# Editing a minibinder against leucine-rich repeat-containing protein 57

The target is leucine-rich repeat-containing protein 57 from Ascidiacea.

Target sequence: FKHCLKMGNAVNTHIQHAEKTGVCQLSSLNIEEFPSALLKLSKSLRTLDLSRNKVKALPDAIGNFSVLKSLNISHNRLPMLCDGICKLLKLESLIASYNMLTALPADISRCKSLKSVVLCGNKLKTVPEQLANLKHLDMLDLSDNQICKIPDTIGNLQAVELNLNQNQVNKIPDALASCQRLKVLRFNNNCVSLGEMSTKLLIESKISLLTYEGNLFTEKDFQQVTGYNKYMERFTATKKKFD

Starting minibinder sequence: SFEEAKERAERLARRLLDEEDGDYIALVELYAPNGDLVFEGRYSTDGDSYSDTDYDIPDVADLDPDDFTIEIILLER

Here is the predicted structure of the unmutated complex.
């Protein structure tokens, strides 16, 4: 009983501070359930950090946070994101890494303001295709998931950076060359063989940075692929080193 | 310190972005002296920033900021 009261006081203190700032920092507070007291901030809260807690579910009422721009729910115990997430029309940043997510809500495309979606360390088996309608999406991090195949519809993705490190991908398809804004593709520690690397991507895309260590080919082998020199021209033009 | 190195990297990224005519993202990578990647930051010409907070940070807290290597990739958006 005293332990519960102590935790409630700490959480309430942060919520009271957030009334003034619009920023609520509730990281690492051993929170097991979404604090219902947060709901009184639904019209003013712009930033919520619930990271590194033990939360197992988000209530649909999270959709009431009408001005929320940044949500960090990483390092929790979430098996799914509730449909209420799709009502966060001003959400720009969603960090939900290190949960147990197997999918995103079907209507997440309603979050038209999303610029960054970080989902590393989950249980996704596919690229969430509903993100393709997000025209302002800069960053999509799907690393450390269970993705085996990049779908042919990937060319509709508007991301500037796609991180697929630590998955089980075995082919880099030509469809990635159709991505209008893709400049960075990371696929370290996958299962791609040299023959499954898209030469169309190397020649015709605007990709300036590929990461590919830990696949089924060597750097020496990759240097011999048609299109390598075209890719390297883009890479060297964009990279600057400072000591 | 590591925090000073991150601040230095951000200032450098912002300066590079200010020199560009257009809409850019600066992808910043910060490397420890042993070659480990210890920080990634993303800064844009419209003032947004996106940092990767999910890295396990090795104990580099007390290192001289000049001992880190900064690499920046400018991406026209």
């Amino acid at each position: 009983f005293k332990h519960c009261l102590k935790m409630g006081n700490a959480v309430n203190t942060h919520i009271q501070h957030a009334e003034k700032t619009g920023v609520c920092q509730l990281s690492s507070l051993n929170i097991e359930e979404f604090p219902s007291a947060l709901l009184k901030l639904s019209k003013s809260l712009r930033t919520l950090d619930l990271s590194r807690n033990k939360v197992k579910a988000l209530p649909d009422a999270i959709g009431n946070f009408s001005v929320l721009k940044s949500l960090n729910i990483s390092h929790n115990r979430l098996p799914m994101l509730c449909d209420g997430i799709c009502k966060l029309l001003k959400l720009e940043s969603l960090i939900a890494s290190y949960n147990m997510l197997t999918a995103l809500p079907a209507d997440i495309s309603r979050c038209k303001s999303l610029k960054s979606v970080v989902l590393c360390g989950n249980k996704l088996k596919t690229v969430p295709e509903q993100l393709a309608n997000l025209k302002h999406l800069d960053m999509l991090d799907l690393s450390d998931n269970q993705i085996c195949k990049i779908p042919d519809t990937i060319g509709n993705l508007q991301a500037v950076e796609l991180n697929l490190n630590q998955n089980q991908v075995n082919k880099i398809p030509d469809a990635l060359a159709s991505c209008q804004r893709l400049k960075v593709l990371r696929f370290n520690n996958n299962c791609v063989s040299l023959g499954e690397m898209s030469t169309k991507l190397l020649i015709e895309s605007k990709i300036s940075l590929l990461t590919y260590e830990g696949n089924l080919f060597t750097e020496k082998d990759f240097q011999q692929v048609t299109g390598y020199n075209k890719y390297m021209e883009r890479f060297t033009a964009t990279k600057k080193k400072f000591d | 310190s590591f925090e000073e190195a991150k601040e230095r990297a951000e200032r450098l990224a912002r300066r590079l972005l200010d020199e560009e005519d257009g809409d850019y993202i600066a992808l910043v990578e910060l490397y420890a002296p042993n070659g480990d990647l210890v920080f990634e930051g993303r800064y844009s010409t419209d003032g947004d920033s996106y940092s990767d907070t999910d890295y396990d940070i090795p104990d580099v807290a007390d290192l001289d900021p000049d001992d880190f290597t900064i690499e920046i990739i400018l991406l026209e958006r």

Every structure and binding outcome described here comes from computational prediction, and none has been measured.

## Strand 5 and the neighbouring helix

Trial 1 applies p.Leu12Ile + p.Leu75Phe to the starting binder, and computed binding stays about level. In helix 1, Ile12 rests against target Phe242 just as leucine does. In strand 5, Phe75 covers the same patch as Leu75, formed by target Val160, Lys183 and Val184, so the larger ring finds no new steady partner. Elsewhere, binder Leu16 reaches target Lys240, while binder Ile25 loses its packing and binder Glu29 loses its salt bridge to target Arg186. Both edited sites seem to tolerate a different hydrophobic shape, and the starting design remains the best design so far.

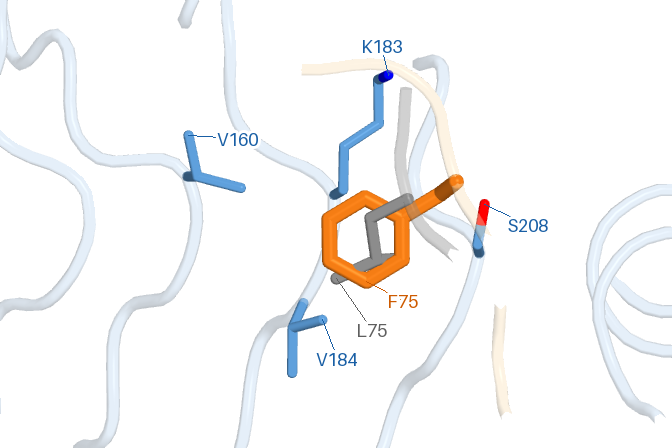
Close-up of p.Leu75Phe, with the old side chain in gray, the new one in orange, and target Val160, Lys183, Val184 and Ser208 in blue. Only one of the repeated predictions is pictured each time, with dashes for its possible hydrogen bonds; the description keeps to bonds found in a majority of the models.

Trial 2, p.Ser51Asn + p.Ile73Phe, is predicted to strengthen binding. Binder Ile73, in strand 5, lies against target Leu209, Thr238 and Lys239. Phenylalanine keeps Leu209 and Lys239 as partners but trades Thr238 for target Phe235. Loop position 51 has no stable contact with the target before or after, and binder Arg8 loses its hydrogen bond to the backbone of target Asp243. An aromatic ring meeting a leucine and another ring is the likelier source of the gain, although the edits are not tested separately. Both are carried forward.

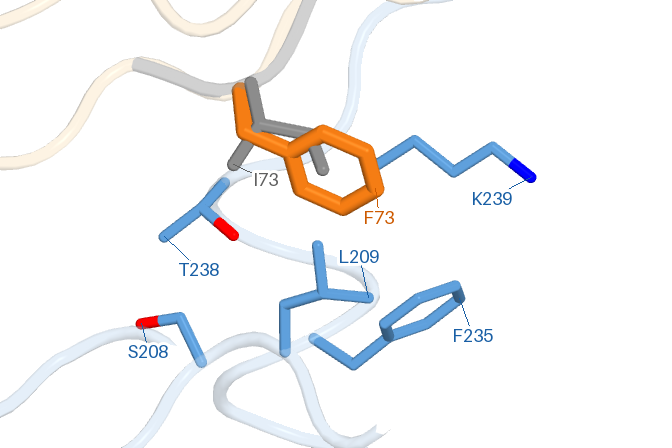
The p.Ile73Phe edit beside target Ser208, Leu209, Phe235, Thr238 and Lys239.

In trial 3, p.Leu12Met + p.Phe68His + p.Arg77Phe sends computed binding sharply down. The binder's terminal Arg77 forms a salt bridge with target Asp138 and leans on target Val160, whereas the uncharged Phe77 only grazes target Val160, Arg181 and Lys183. Binder Met12 still meets target Phe242, but loop residue 68 gives up its faint contact with target Phe242 and Asp243. The lost salt bridge is a plausible cause, perhaps compounded by a poorer fit around Phe242. New hydrogen bonds from binder Asp52 and Asp54 do not make up the difference, and the edits are dropped.

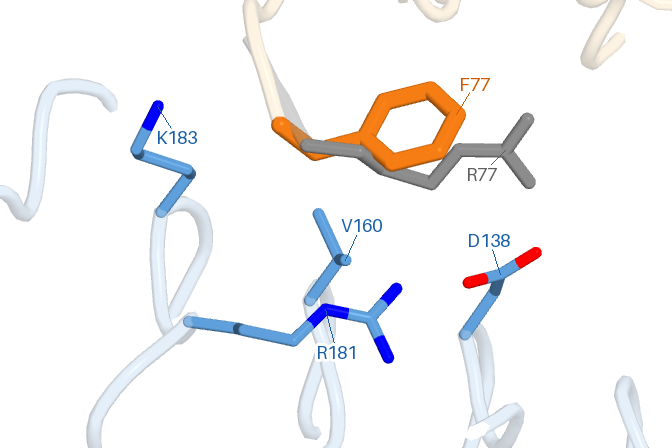
The p.Arg77Phe edit with target Asp138, Val160, Arg181 and Lys183.

Trial 4 brings p.Ala9Gly + p.Ala61Asp + p.Ile70Thr, a combination predicted to be harmless, with no gain. Helix position 9 and loop position 61 do not engage the target in either form. In strand 5, Thr70 preserves both the backbone hydrogen bond and the packing that isoleucine makes with target Phe242. Threonine and isoleucine both branch at the beta carbon and suit strands, which may explain the easy exchange. The best design so far is unchanged.

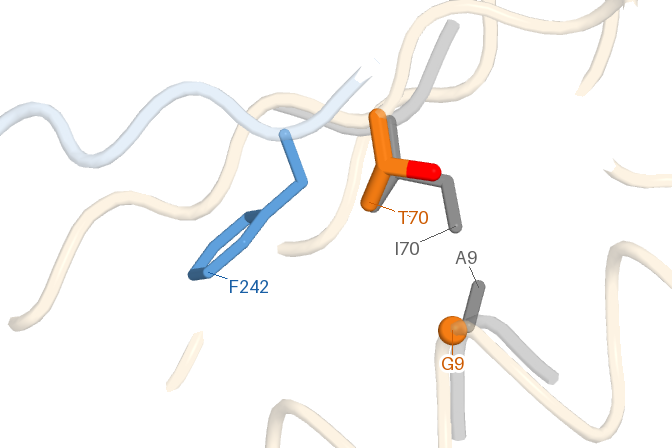
The p.Ile70Thr and p.Ala9Gly edits with target Phe242.

## The region around strand 3 and the binder's C-terminal stretch

With p.Asp52Tyr + p.Thr69Val in trial 5, computed binding is essentially unchanged. Loop residue Asp52 only brushes target Ser116, Val118, Met139 and Asp141, and tyrosine finds no lasting contact despite its size. In strand 5, Val69 loses the packing that threonine has with target Lys241. Neither original contact appears essential, and neither edit is kept.

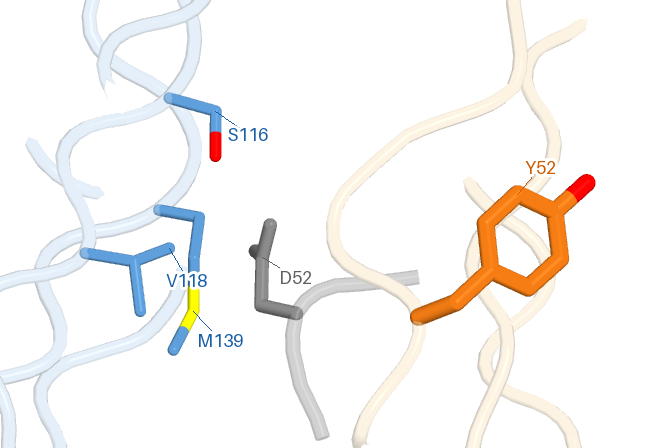
The p.Asp52Tyr edit with target Ser116, Val118 and Met139.

Trial 6, p.Tyr50Val + p.Ile70Phe + p.Arg77Asn, roughly matches the best design so far in silico. In strand 3, Tyr50 lies against target Ser116 and Asp138 and hydrogen-bonds to the latter, while the smaller valine touches target Lys115 instead. Binder Phe70 stays against target Phe242 but loses the backbone hydrogen bond. Binder Asn77 gives up the salt bridge to target Asp138 and forms a hydrogen bond to target Arg181.

The salt bridge is therefore dispensable in this combination. Asparagine may compensate through its new bond and by removing a positive charge from beside Arg181. These edits are not carried forward.

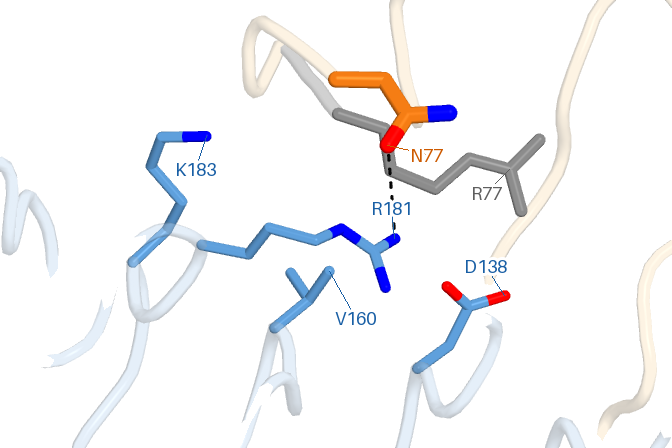
The p.Arg77Asn edit among target Asp138, Val160, Arg181 and Lys183.

Trial 7 pairs p.Asp52Val + p.Arg77Tyr and is predicted to diminish binding. Binder Val52 settles against target Val118 and Met139, a reasonable hydrophobic match where aspartate makes only glancing contact. Binder Tyr77, however, loses arginine's hold on target Asp138 and Val160 and merely skims target Arg181 and Lys183. The resemblance to trial 3 suggests that an aromatic ring at this terminus removes a polar interaction without replacing it, though a cost from Val52 cannot be excluded. Both edits are discarded.

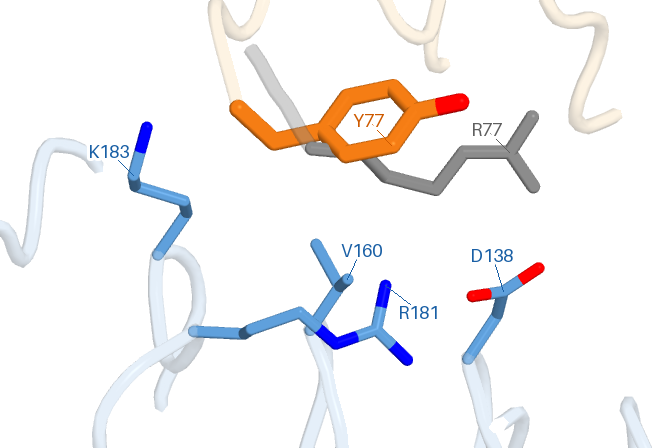
The p.Arg77Tyr edit with target Asp138, Val160, Arg181 and Lys183.

For trial 8, the edits are p.Ser44Thr + p.Asp52Glu + p.Glu71His, and computed binding goes up. In strand 5, His71 lies along target Lys239 and Lys241 as glutamate does, but without the salt bridge to Lys239. Position 44 in strand 2 has no steady partner on the target before or after, and Glu52 loses the light contacts of aspartate.

Elsewhere, binder Asn51 gains a hydrogen bond to target Ser116, and the backbone of binder Arg77 gains one to target Arg181. Against that, binder Tyr50 loses its bond to target Asp138, and binder Arg42 leaves target Met139. A small repositioning may be involved, but the contacts do not clearly explain the gain. All three edits enter the best design so far.

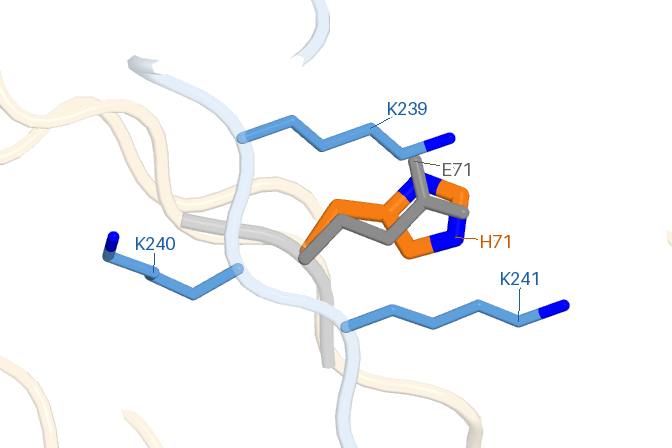
The p.Glu71His edit alongside target Lys239, Lys240 and Lys241.

Trial 9, p.Leu12Ala + p.Ile70Ala + p.Arg77Ala, is predicted to be very harmful. Binder Ala12 and Ala70 still touch target Phe242, but position 70 loses its backbone hydrogen bond to that residue, and binder Leu16 no longer reaches it. Binder His71 also comes away from target Lys241. At the terminus, Ala77 keeps neither the salt bridge to target Asp138 nor the backbone bond to target Arg181. Trimming these side chains to methyl groups seems to loosen both ends of strand 5, although the loss cannot be assigned to any one edit. None is kept.

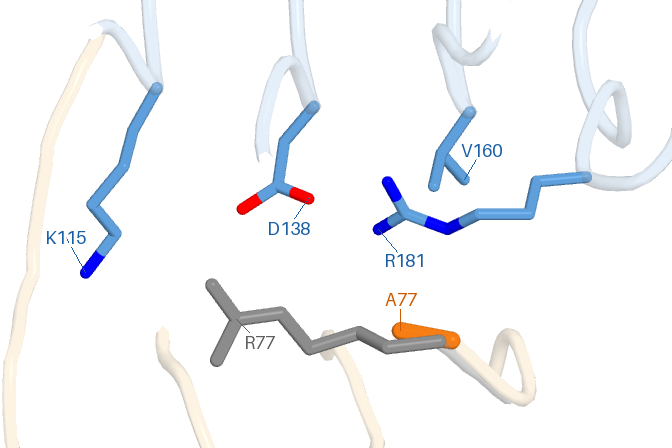
The p.Arg77Ala edit with target Lys115, Asp138, Val160 and Arg181.

## The face of the binder's sheet

In trial 10, p.Leu27Ile + p.Tyr50Phe + p.Phe73Arg underperforms in silico. Binder Arg73 retains the ring's contacts with target Leu209, Phe235 and Lys239, and adds hydrogen bonds to target Thr238 and the backbones of target Ser208 and Phe235. Binder Phe50 keeps target Ser116 but loses target Met139, while position 27 in strand 1 remains only lightly engaged.

Meanwhile, binder Glu29 loses its salt bridge to target Arg186, and binder Leu75 slips off target Val160 and Val184. Placing a charge on a hydrophobic patch may cost more than the new hydrogen bonds return, and may disturb the neighbours, though the other edits could contribute. The best design so far stands.

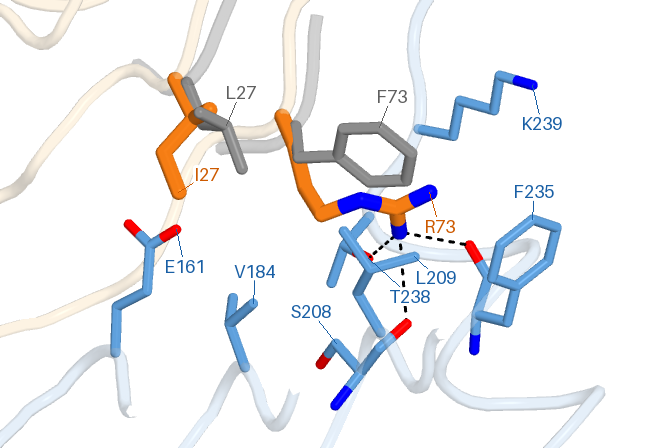
The p.Phe73Arg and p.Leu27Ile edits with target Glu161, Val184, Arg186, Ser208, Leu209, Phe235, Thr238 and Lys239.

Trial 11 combines p.Val38Ala + p.Tyr50Phe + p.Ile70Thr and is predicted to boost binding. Without its hydroxyl, the ring at binder position 50 shifts from target Ser116 and Met139 to target Asp138 and Met139, and methionine is generally a good partner for an aromatic ring. Binder Thr70 again preserves the backbone bond and packing with target Phe242. Position 38 in strand 2 makes no lasting target contact either way.

Phe50 also appears in the weaker design of trial 10, and Thr70 in the neutral one of trial 4. The benefit could therefore come from Ala38, from the combination, or from an effect that other edits mask in those trials. All three edits are carried forward.

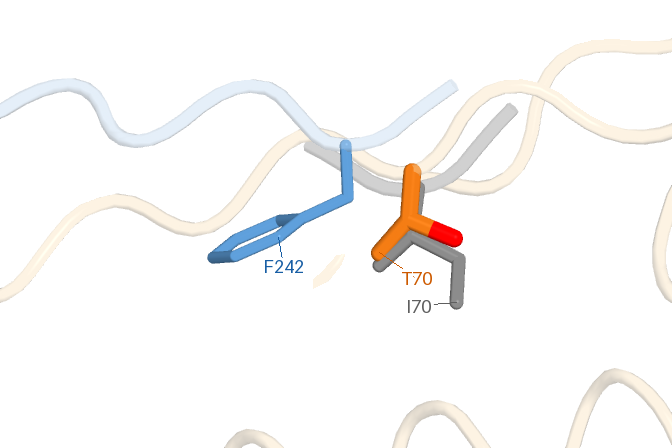
The p.Ile70Thr edit next to target Phe242.

## The outer loops and the rim of the interface

Trial 12, p.Ile57Val + p.Asp59Gly + p.Asp62Lys, leaves computed binding about where it is. None of these binder loop positions holds on to the target before or after, which probably explains why even a charge reversal has little effect. Binder Leu16 and Leu74 pick up contacts with target Lys240 to no evident benefit. The edits are set aside.

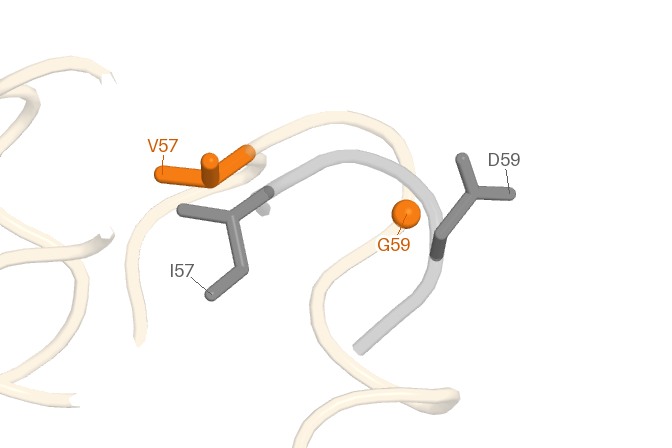
The p.Ile57Val and p.Asp59Gly edits, with no target residue near enough to draw.

In trial 13, p.Ala61Asp + p.Asp62Lys is predicted to be neither helpful nor harmful. The edits move a negative charge one place along the binder loop and put a positive one beside it. Neither the old nor the new side chains engage the target, so these charges probably face mostly solvent. The best design so far stays the same.

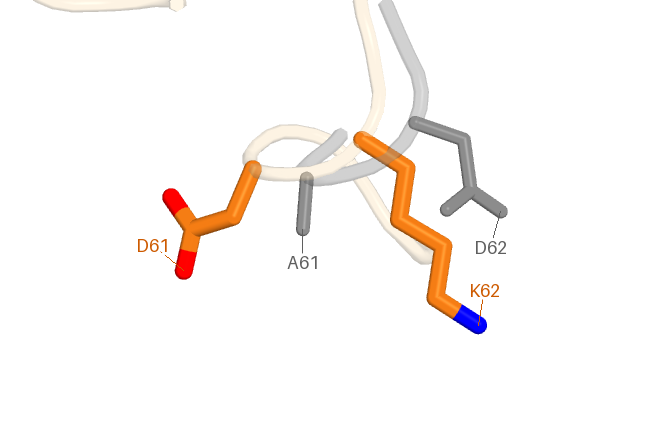
The p.Ala61Asp and p.Asp62Lys edits, too far from the target for any of its residues to appear.

Trial 14 introduces p.Asp18Ala + p.Pro65Glu and performs on a par with the best design so far in silico. Alanine generally suits a helical site such as binder position 18, and removing Pro65 should make its loop more flexible. Neither position has a stable target contact before or after, consistent with the flat result. Neither edit is retained.

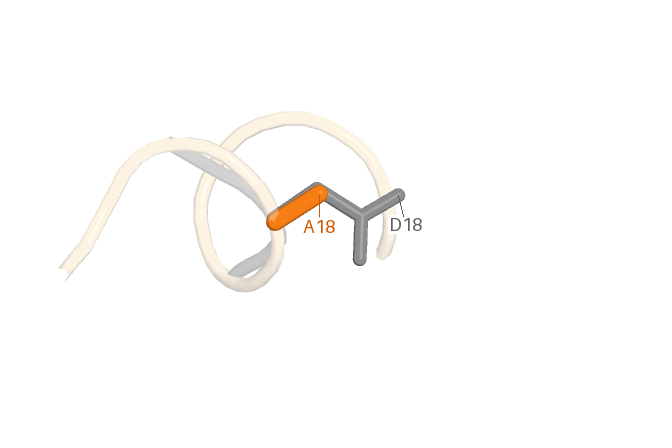
The p.Asp18Ala edit, with no target residue within drawing range.

Trial 15, p.Glu29Gln + p.Gly41Asn, is predicted neither to strengthen nor to weaken binding appreciably. In strand 1, Glu29 forms a salt bridge with target Arg186, whereas neutral glutamine sits at the edge of contact with target Arg186 and Leu209. Position 41 in strand 2 remains unengaged. Binder Asn51 loses its bond to target Ser116 and binder Leu75 loses target Val184, while binder Leu16 and Leu74 gain target Lys240. Either the salt bridge contributes little or the new packing offsets its loss. The edits are not kept.

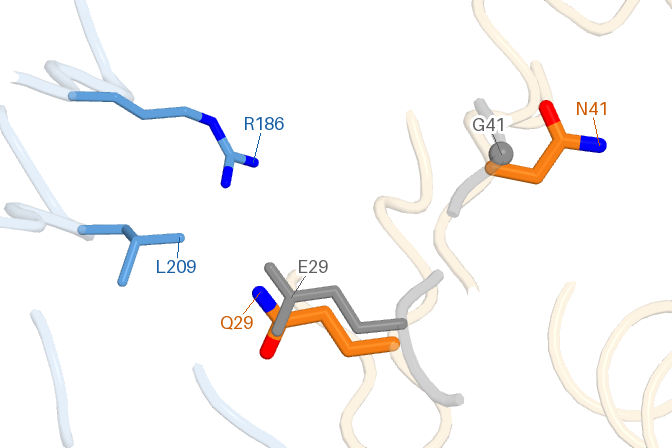
The p.Glu29Gln and p.Gly41Asn edits with target Arg186 and Leu209.

## The whole interface

The overall best is the design from trial 11, which far outperforms the start in silico. It carries p.Val38Ala + p.Ser44Thr + p.Tyr50Phe + p.Ser51Asn + p.Asp52Glu + p.Ile70Thr + p.Glu71His + p.Ile73Phe, and its interface is predicted with confidence.

Final sequence: SFEEAKERAERLARRLLDEEDGDYIALVELYAPNGDLAFEGRYTTDGDSFNETDYDIPDVADLDPDDFTTHIFLLER

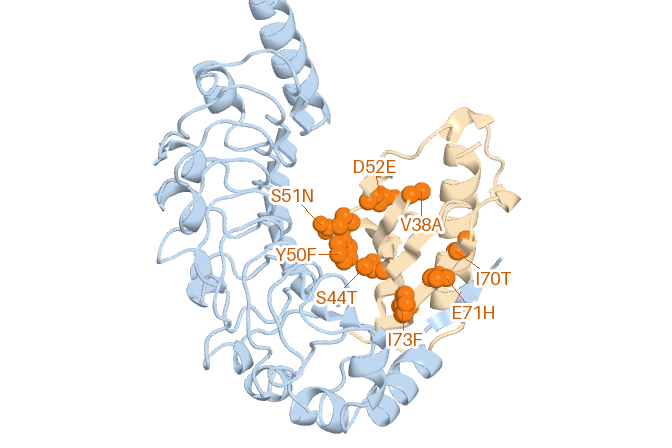
The whole final complex, with the target in pale blue, the binder in pale orange, and side chains that differ from the start as orange spheres.

The predictions favor a binder whose strand 5 pairs with the target's C-terminal segment, with backbone hydrogen bonds from binder positions 70, 72 and 74 to target Phe242, Lys240 and Thr238. Threonine or isoleucine at 70 preserves this pairing. Sizeable hydrophobic side chains at binder 12, 16 and 72 surround target Phe242, and leucine or phenylalanine at 75 covers target Val160 and Val184. The favored design also has phenylalanine at 73 against target Leu209 and Phe235, histidine at 71 along target Lys239 and Lys241, phenylalanine at 50 against target Met139, and asparagine at 51 bonded to target Ser116. Each of these arrives with other edits, so its individual value is an inference.

At binder position 77, the predictions favor a side chain that makes a polar contact: arginine with target Asp138 or, in one tolerated combination, asparagine with target Arg181. Binder Arg42 and Glu29 supply salt bridges to target Glu161 and Arg186, though the first is untested and the second appears replaceable. The computed results argue against an aromatic residue at 77, against shrinking 12, 70 and 77 together to alanine, and more tentatively against arginine at 73. They offer no gain from the edits tried in the binder's loop from 57 to 65.